# Swapping residues in a nanobody against microsporidian LSm1

A phenylalanine on a strand, flanked by a tyrosine and an acidic loop, marked this site on the U6 snRNA-associated Sm-like protein LSm1 from Microsporidia. All complexes here were modelled, and the binding outcomes were predicted from them rather than measured.

Target: MASGDFDDTRDYEKYLEQEVVVMLRDGRYLYGVMKSFDQFNSVTLDGVIERIFHDTRYAERRHELFIIRGENITMIGLSPPDVEEGLEQADFWALKNEILGL

Starting nanobody: QLQLVESGGGLVQPGGSLRLSCAASGFPLKFYDIAWVRQPHGKGLEYIATIFVISVFKWYSDSVKGRFTISRDNAKNTLYLQMNSLKPEDTAMYYCARLKSYDEEPEIAYKGQGTQVTVSS

Here is the predicted structure of the unmutated complex.
């Protein structure tokens, strides 16, 4: 899926030291501060919040540092980690299992 | 009970513009990935634009990128597609669709009845 509102060249320099949200190919979202990227578009995030969304619910897990291979990134955008009002927080593994049909 | 109602289609000359609307009832649009899809007569469905639950993210197919803009008005629970620089090949029935949970391949959970767009001189 090509980025609609973002540059397809993946010029990540503007994201360095900024709060970002990364959409992964598997439907997860990672929020954090981008600390580095390489020539293969792999990205290091610090202070990471991993989120999944299903219907009116979301769930999250926290990580200190996350390295993301560029091939797993669908899109990146500038975003603080705020959650849309009205979403209900659920247990991470319960929601993930529901999404996977388990 | 869930409904998606498309409107705003019509006949327009090449180079013209139209704005499609999709009014949703029974669920709030802002919590779902919502797409515009189109079906030319006698052809399959083509996904053309998606607005994601994390709405900083929007996706457009190469066939419409730069010409079409997807947007959402949460207060009116309405999705829009602004179509500029229309071409004869944009002629199709246009649907809005609530997608299932995002994974490698999006699937349609609900779809409206559609609105016809015809671009011809």
């Amino acid at each position: 899926m090509a980025s609609g509102d973002f540059d397809d060249t993946r010029d990540y320099e503007k994201y360095l030291e900024q709060e970002v949200v990364v959409m992964l190919r598997d439907g997860r979202y990672l929020y954090g501060v981008m600390k580095s990227f390489d020539q293969f578009n792999s990205v290091t995030l610090d202070g990471v919040i991993e989120r999944i969304f299903h219907d009116t619910r979301y769930a999250e897990r926290r990580h200190e540092l996350f390295i993301i291979r560029g091939e797993n990134i669908t899109m990146i955008g500038l975003s603080p980690p705020d959650v849309e009002e009205g979403l209900e927080q659920a247990d991470f593994w319960a929601l993930k299992n529901e999404i996977l049909g388990l | 009970q869930l409904q998606l109602v498309e409107s705003g289609g019509g006949l327009v000359q090449p180079g013209g513009s139209l704005r499609l609307s999709c009014a949703a009832s029974g669920f709030p649009l802002k919590f779902y990935d919502i797409a515009w899809v189109r079906q030319p007569h006698g052809k399959g469905l083509e996904y053309i634009a998606t607005i994601f639950v994390i709405s900083v993210f929007k996706w457009y197919s190469d066939s419409v990128k730069g010409r079409f803009t997807i947007s959402r008005d949460n207060a009116k629970n309405t999705l829009y597609l602004q179509m500029n620089s229309l071409k004869p090949e944009d002629t199709a029935m246009y649907y809005c669709a609530r997608l299932k949970s995002y994974d490698e391949e999006p699937e349609i959970a609900y779809k409206g009845q559609g609105t016809q767009v015809t671009v011809s001189s």

Numbering runs sequentially along each chain, without an antibody scheme. That phenylalanine, target F53, initially met binder V53 and I54 in CDR2, the second binding loop.

## Step 1: K58N

Binder K58, at the end of CDR2, only grazed target M75. With asparagine there, the nanobody was predicted to bind more weakly. It had no reliable pose, and the lysine's faint contact did not explain the loss.

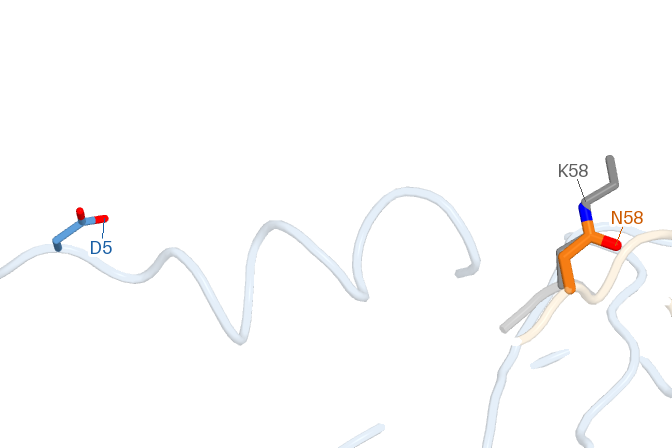
K58N near target D5, with the old side chain gray, the new one orange and target residues blue. Here and below, any dashes link polar atoms that lie close in one sampled model; the discussion ignores those that don't recur across predictions.

## Step 2: V53M

Binder V53 rested against target F53. Methionine was predicted to boost binding and was carried forward. It kept that contact, while binder V56 reached target G77 and binder W59 and Y102 left target M1. A larger nonpolar side chain may have covered the ring better.

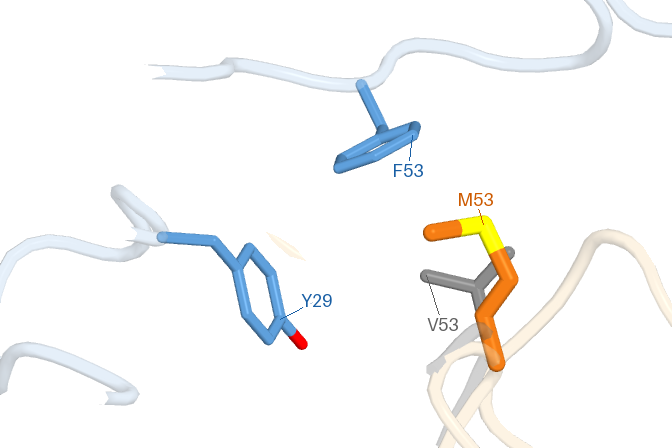
V53M beside target Y29 and F53.

## Step 3: V56S + K58Y

In the best design so far, V56 touched target G4 and G77, and K58 touched target D5. The modelled interaction got weaker with both swapped. Neither newcomer did more than brush the target, and contacts gained by binder F57 and W59 apparently did not compensate.

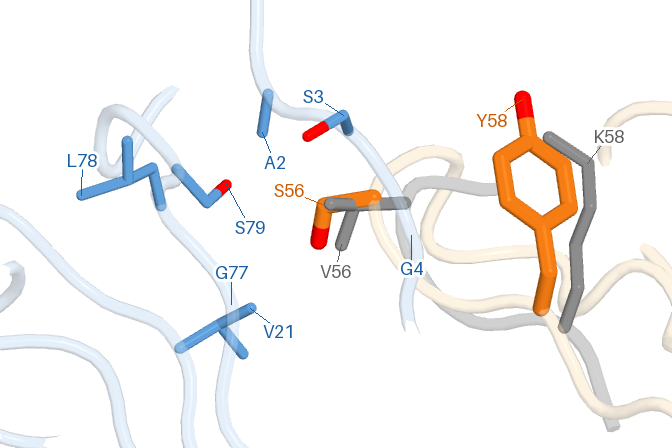
V56S + K58Y with target G4, V21, G77 and L78.

## Step 4: F31I

Binder F31, in CDR1, lay against target loop residues T56, E84, G86 and L87. Isoleucine was predicted to be severely damaging. It retained only T56 and L87, the pose moved, and binder K30 and Y32 lost their packing on target E84 and D55. The flat ring probably helped seat the whole loop.

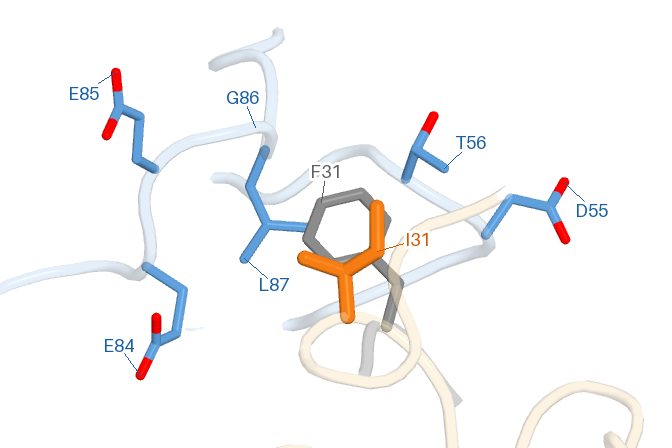
F31I among target T56, E84, G86 and L87.

## Step 5: F52P

Binder F52 covered target M23 and M75. The proline variant was predicted to bind far more weakly, and it could not be placed with confidence. Proline removes the aromatic face and restricts the backbone, either of which could have unsettled CDR2.

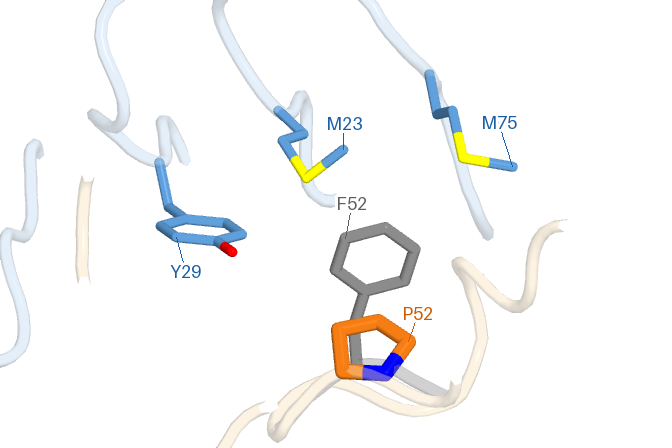
F52P near target M23, Y29 and M75.

## Step 6: F57V

Binder F57 spanned target strand residues V21, M23, Y29, M75 and I76. Valine was computed to be highly unfavorable. No dependable pose emerged, but valine was presumably too small for so broad a hydrophobic patch.

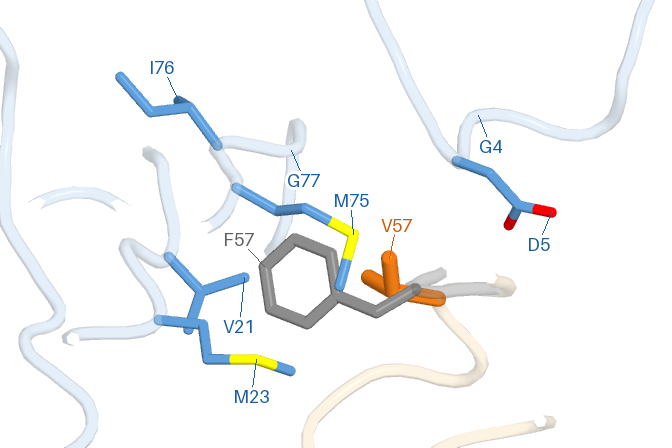
F57V laid onto the earlier design's pose, with target V21, M23, M75 and I76.

## Step 7: D33G

Binder D33, in CDR1, had no lasting contact with the target. Glycine was predicted to diminish binding. It made no steady contact either, but the pose changed, bringing binder F52 and W59 against the target's N-terminal segment. Aspartate may have supported the shape of the binding loops.

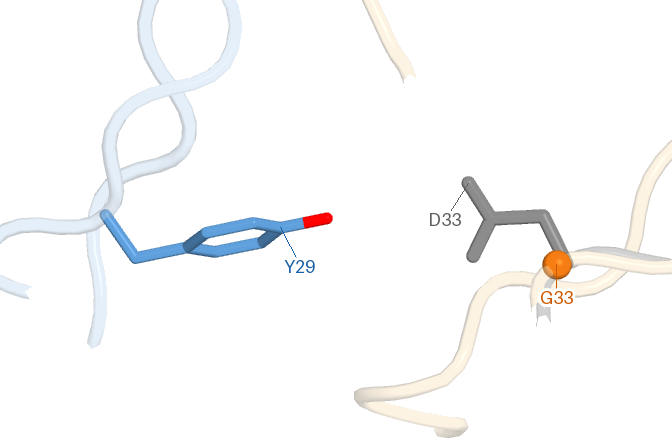
D33G near target Y29.

## Step 8: M53I + I54V

Binder M53 touched target F53, and binder I54 touched target Y29 and F53. The double swap was predicted to bind more tightly and became the best design so far. Both positions held their partners, with I53 adding target Y29 and V54 adding target V21. These branched side chains seemed to fit the nonpolar surface better, though neither swap was tested alone.

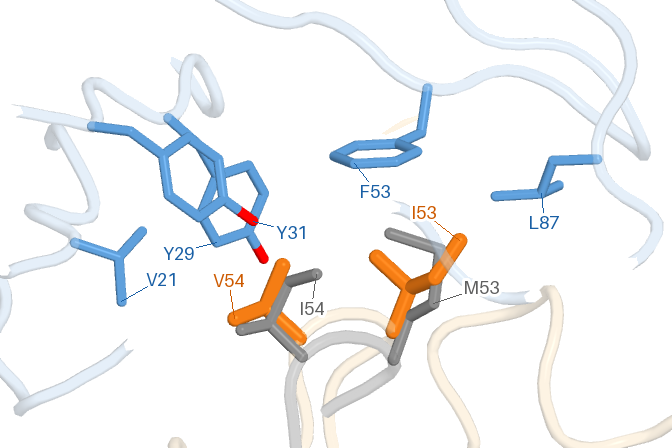
M53I + I54V against target V21, Y29 and F53.

## Step 9: Y102R

Binder Y102, in CDR3, merely skimmed target G27. Arginine was predicted to be advantageous and was kept. It lay along target M23 and G27 and hydrogen-bonded to the backbone of L24 and R25. Binder S101 also gained a backbone hydrogen bond to target F53 and contact with H54. Arginine's reach and hydrogen-bond donors likely suited the backbone carbonyls of this turn.

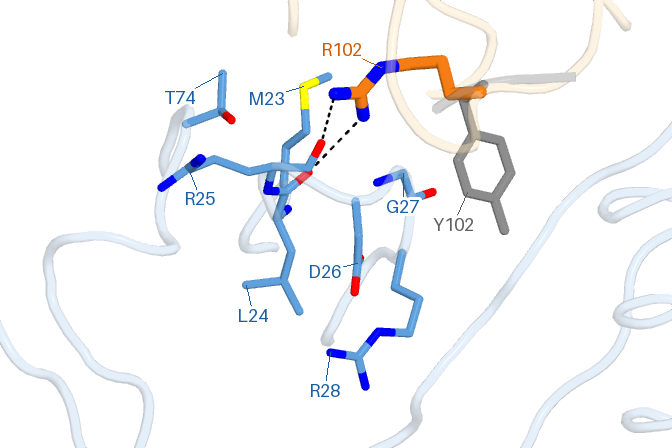
Y102R beside target M23, L24, R25 and G27.

## Step 10: V54E

Binder V54 sat among target V21, Y29 and F53. Glutamate was computed to be unfavorable. It kept Y29 and hydrogen-bonded to target Y31, but gave up V21 and F53. The new bond probably could not repay the lost packing and the cost of a charge on a greasy surface.

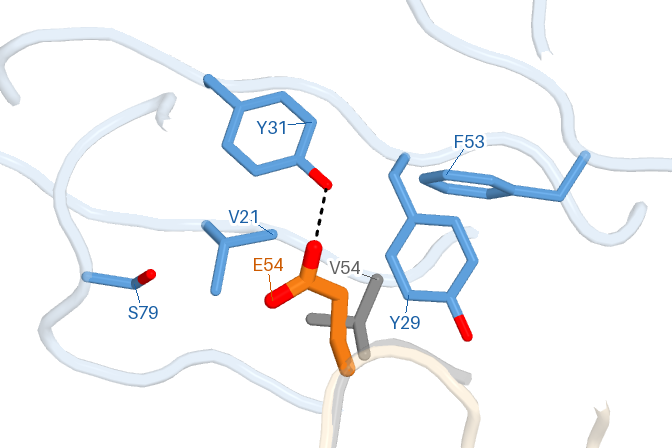
V54E with target V21, Y29, Y31 and F53.

## Step 11: F31Q + I53R

Binder F31 now contacted target T56 and E84 through L87, while I53 contacted target Y29, F53 and L87. With both swapped, the modelled interaction got much weaker. Q31 touched L87 and hydrogen-bonded to the G86 backbone, R53 kept only F53, and binder K30 lost its salt bridge to target E84. Polar groups seemed poor substitutes for nonpolar packing, although the blame could not be divided.

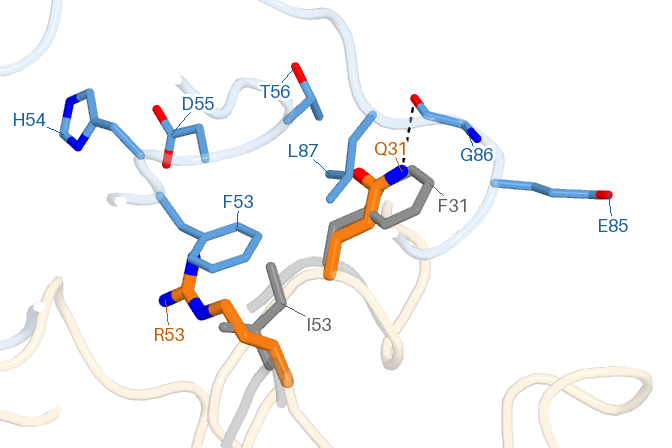
F31Q + I53R near target F53, T56, G86 and L87.

## Step 12: F31W

Tryptophan replaced binder F31 against target T56 and E84 through L87. The variant was predicted to bind more weakly. W31 kept T56, G86 and L87 and hydrogen-bonded to the E85 backbone, but no longer leaned on E84. Binder R102 also lost its bond to target R25, suggesting that the larger ring disturbed the fit farther away.

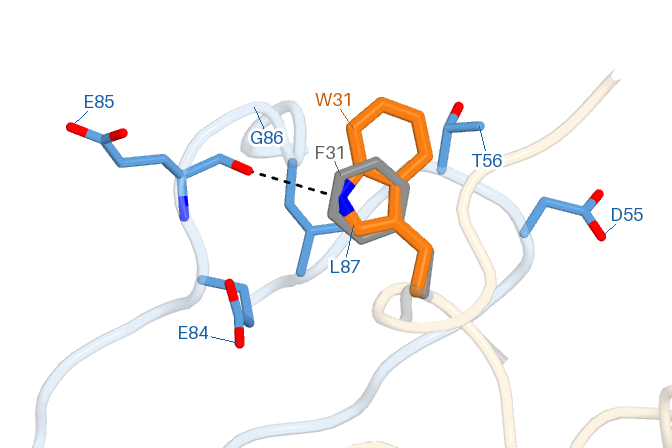
F31W among target T56, E85, G86 and L87.

## Step 13: F31H + V54M

These swaps changed binder F31, on the same target loops, and V54, on target V21, Y29 and F53. Together they were predicted to diminish binding sharply. The pose was uncertain, so contacts could not show whether the more polar ring or the longer chain was responsible.

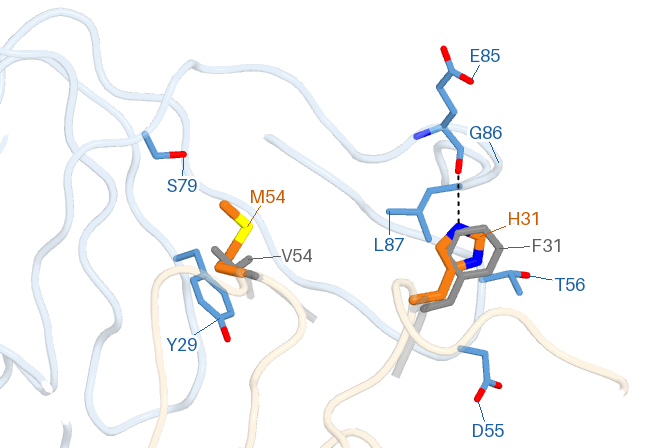
F31H + V54M with target Y29, T56, G86 and L87.

## Step 14: D33H + D103G

Binder D33 lightly touched target Y29, and D103 grazed target D26 and L100. The pair of swaps was computed to be strongly unfavorable. The new residues made only faint contacts, while binder S101 and R102 lost their bonds to the backbone of target F53 and L24, respectively. An indirect change in CDR3's shape was a plausible cause.

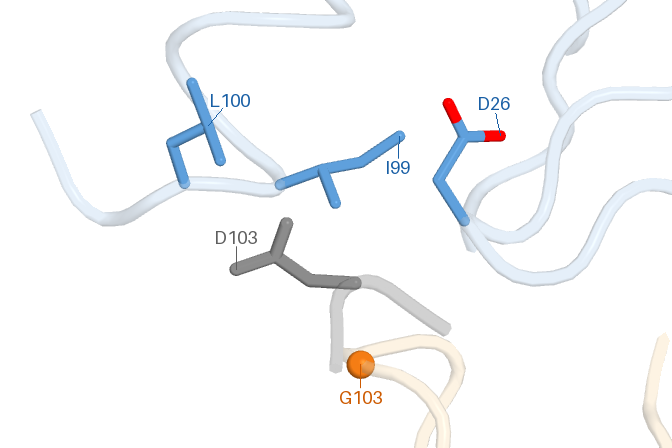
D103G near target D26, I99 and L100.

## Step 15: R102F

Binder R102 touched target M23 and G27 and bonded to the L24 and R25 backbone. Phenylalanine made the modelled interaction weaker. Its ring rested on target R25, D26 and G27 without those bonds, and binder S101 lost its hold on target F53, H54 and I99. Like the original tyrosine, it seemed unable to match arginine's grip on the backbone.

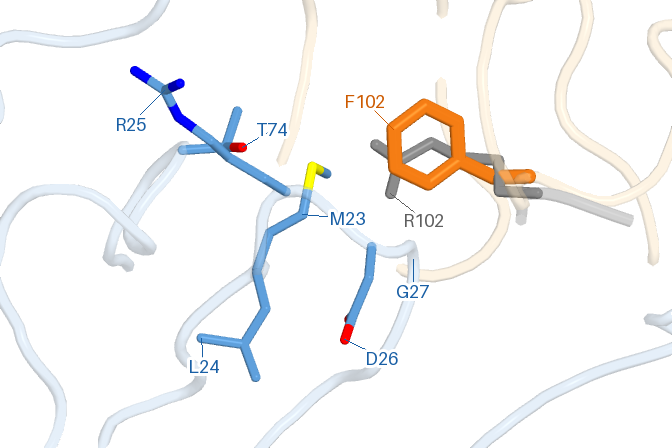
R102F beside target R25, D26 and G27.

## Step 16: I53Y

Binder I53 nestled between target Y29, F53 and L87. Tyrosine was predicted to be very damaging. It left Y29 and hydrogen-bonded to the backbone of target E84, while binder K30 and V54 lost their packing on target E84 and F53. The rigid ring may have crowded its neighbors.

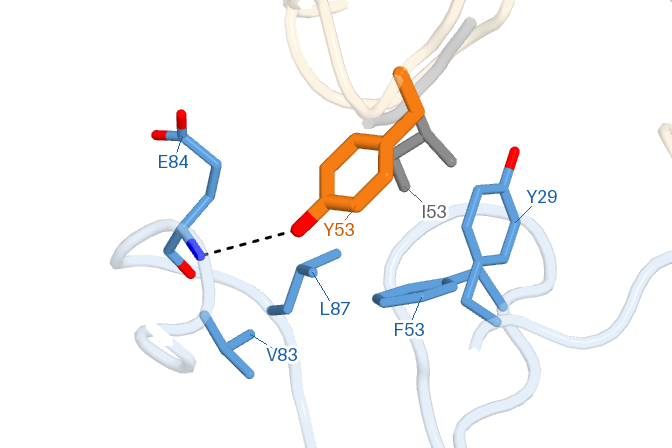
I53Y among target Y29, F53, E84 and L87.

## Step 17: F31W + D33S

Binder F31 lay on target T56 and E84 through L87, and D33 just reached target Y29. This variant was predicted to bind far more weakly. W31 repeated its contacts from step 12, S33 had no steady partner, and binder R102 let go of target M23 and L24. The drop exceeded that of F31W alone, suggesting that D33S added a cost.

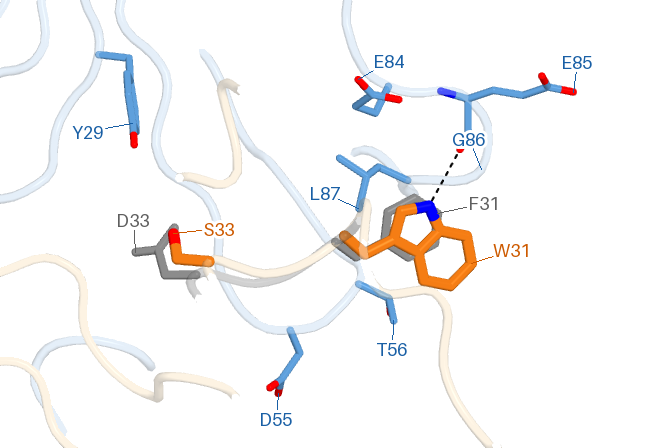
F31W + D33S with target Y29, T56, E85 and L87.

## Step 18: K30H + F52M

Binder K30 formed a salt bridge with target E84, and F52 covered target M23 and M75. Replacing both was computed to be very unfavorable and left no trustworthy pose. Losing the positive charge, the aromatic face or both could have been the cause.

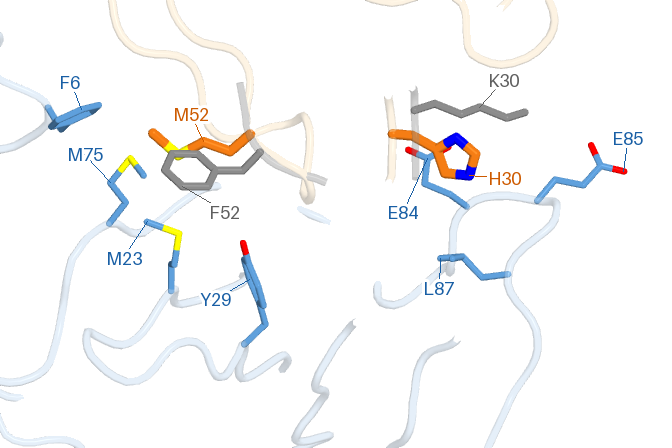
K30H + F52M near target M23, M75 and E84.

## Step 19: D33R + R98K

Binder D33 brushed target Y29, while R98, at the base of CDR3, formed a salt bridge with target D55. The swaps were predicted to diminish binding greatly. Neither new residue held a steady contact, and binder F31, F52 and S101 lost interactions. Lysine kept the charge but not the bridge, perhaps because it is shorter or because R33 disturbed the loops.

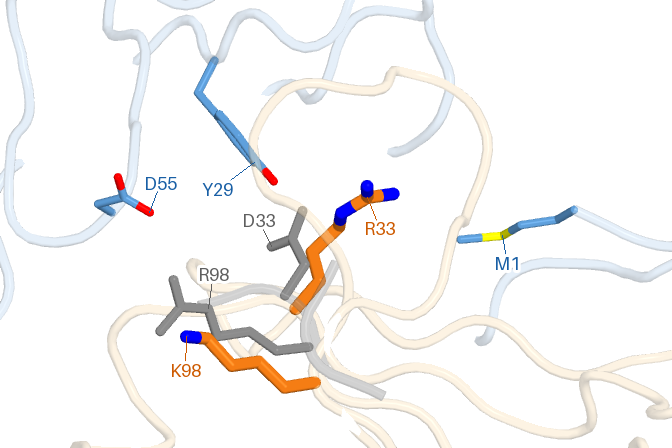
D33R + R98K with target M1, Y29 and D55.

## The final design: V53I + I54V + Y102R

The best design overall came from step 9. It was predicted to bind far more tightly than the starting nanobody, and its interface was modelled with confidence.

Final nanobody: QLQLVESGGGLVQPGGSLRLSCAASGFPLKFYDIAWVRQPHGKGLEYIATIFIVSVFKWYSDSVKGRFTISRDNAKNTLYLQMNSLKPEDTAMYYCARLKSRDEEPEIAYKGQGTQVTVSS

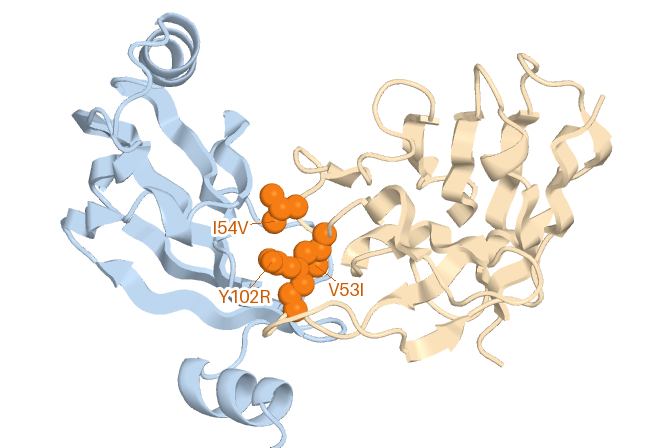
The final complex, with the target pale blue, the binder pale orange and side chains that differ from the start as orange spheres.

## What this target wants from a binder

The predictions favored a hydrophobic center, with binder F52 and F57 over target M23 and M75, and the branched aliphatic I53 and V54 against target Y29 and F53. At binder position 31, phenylalanine suited the target loops better than any replacement tried.

Around that center, they favored binder R102 and S101 hydrogen-bonding to the target backbone, and binder K30 and R98 pairing with target E84 and D55. Of these, only position 102 was tested alone. Binder D33 and K58 also appeared worth keeping despite little direct contact.

The predictions argued against shrinking the binder's phenylalanines, putting charge at 53 or 54, or adding bulky rings at 31 or 53. A new hydrogen bond did not rescue the swaps that gave up established packing to make it.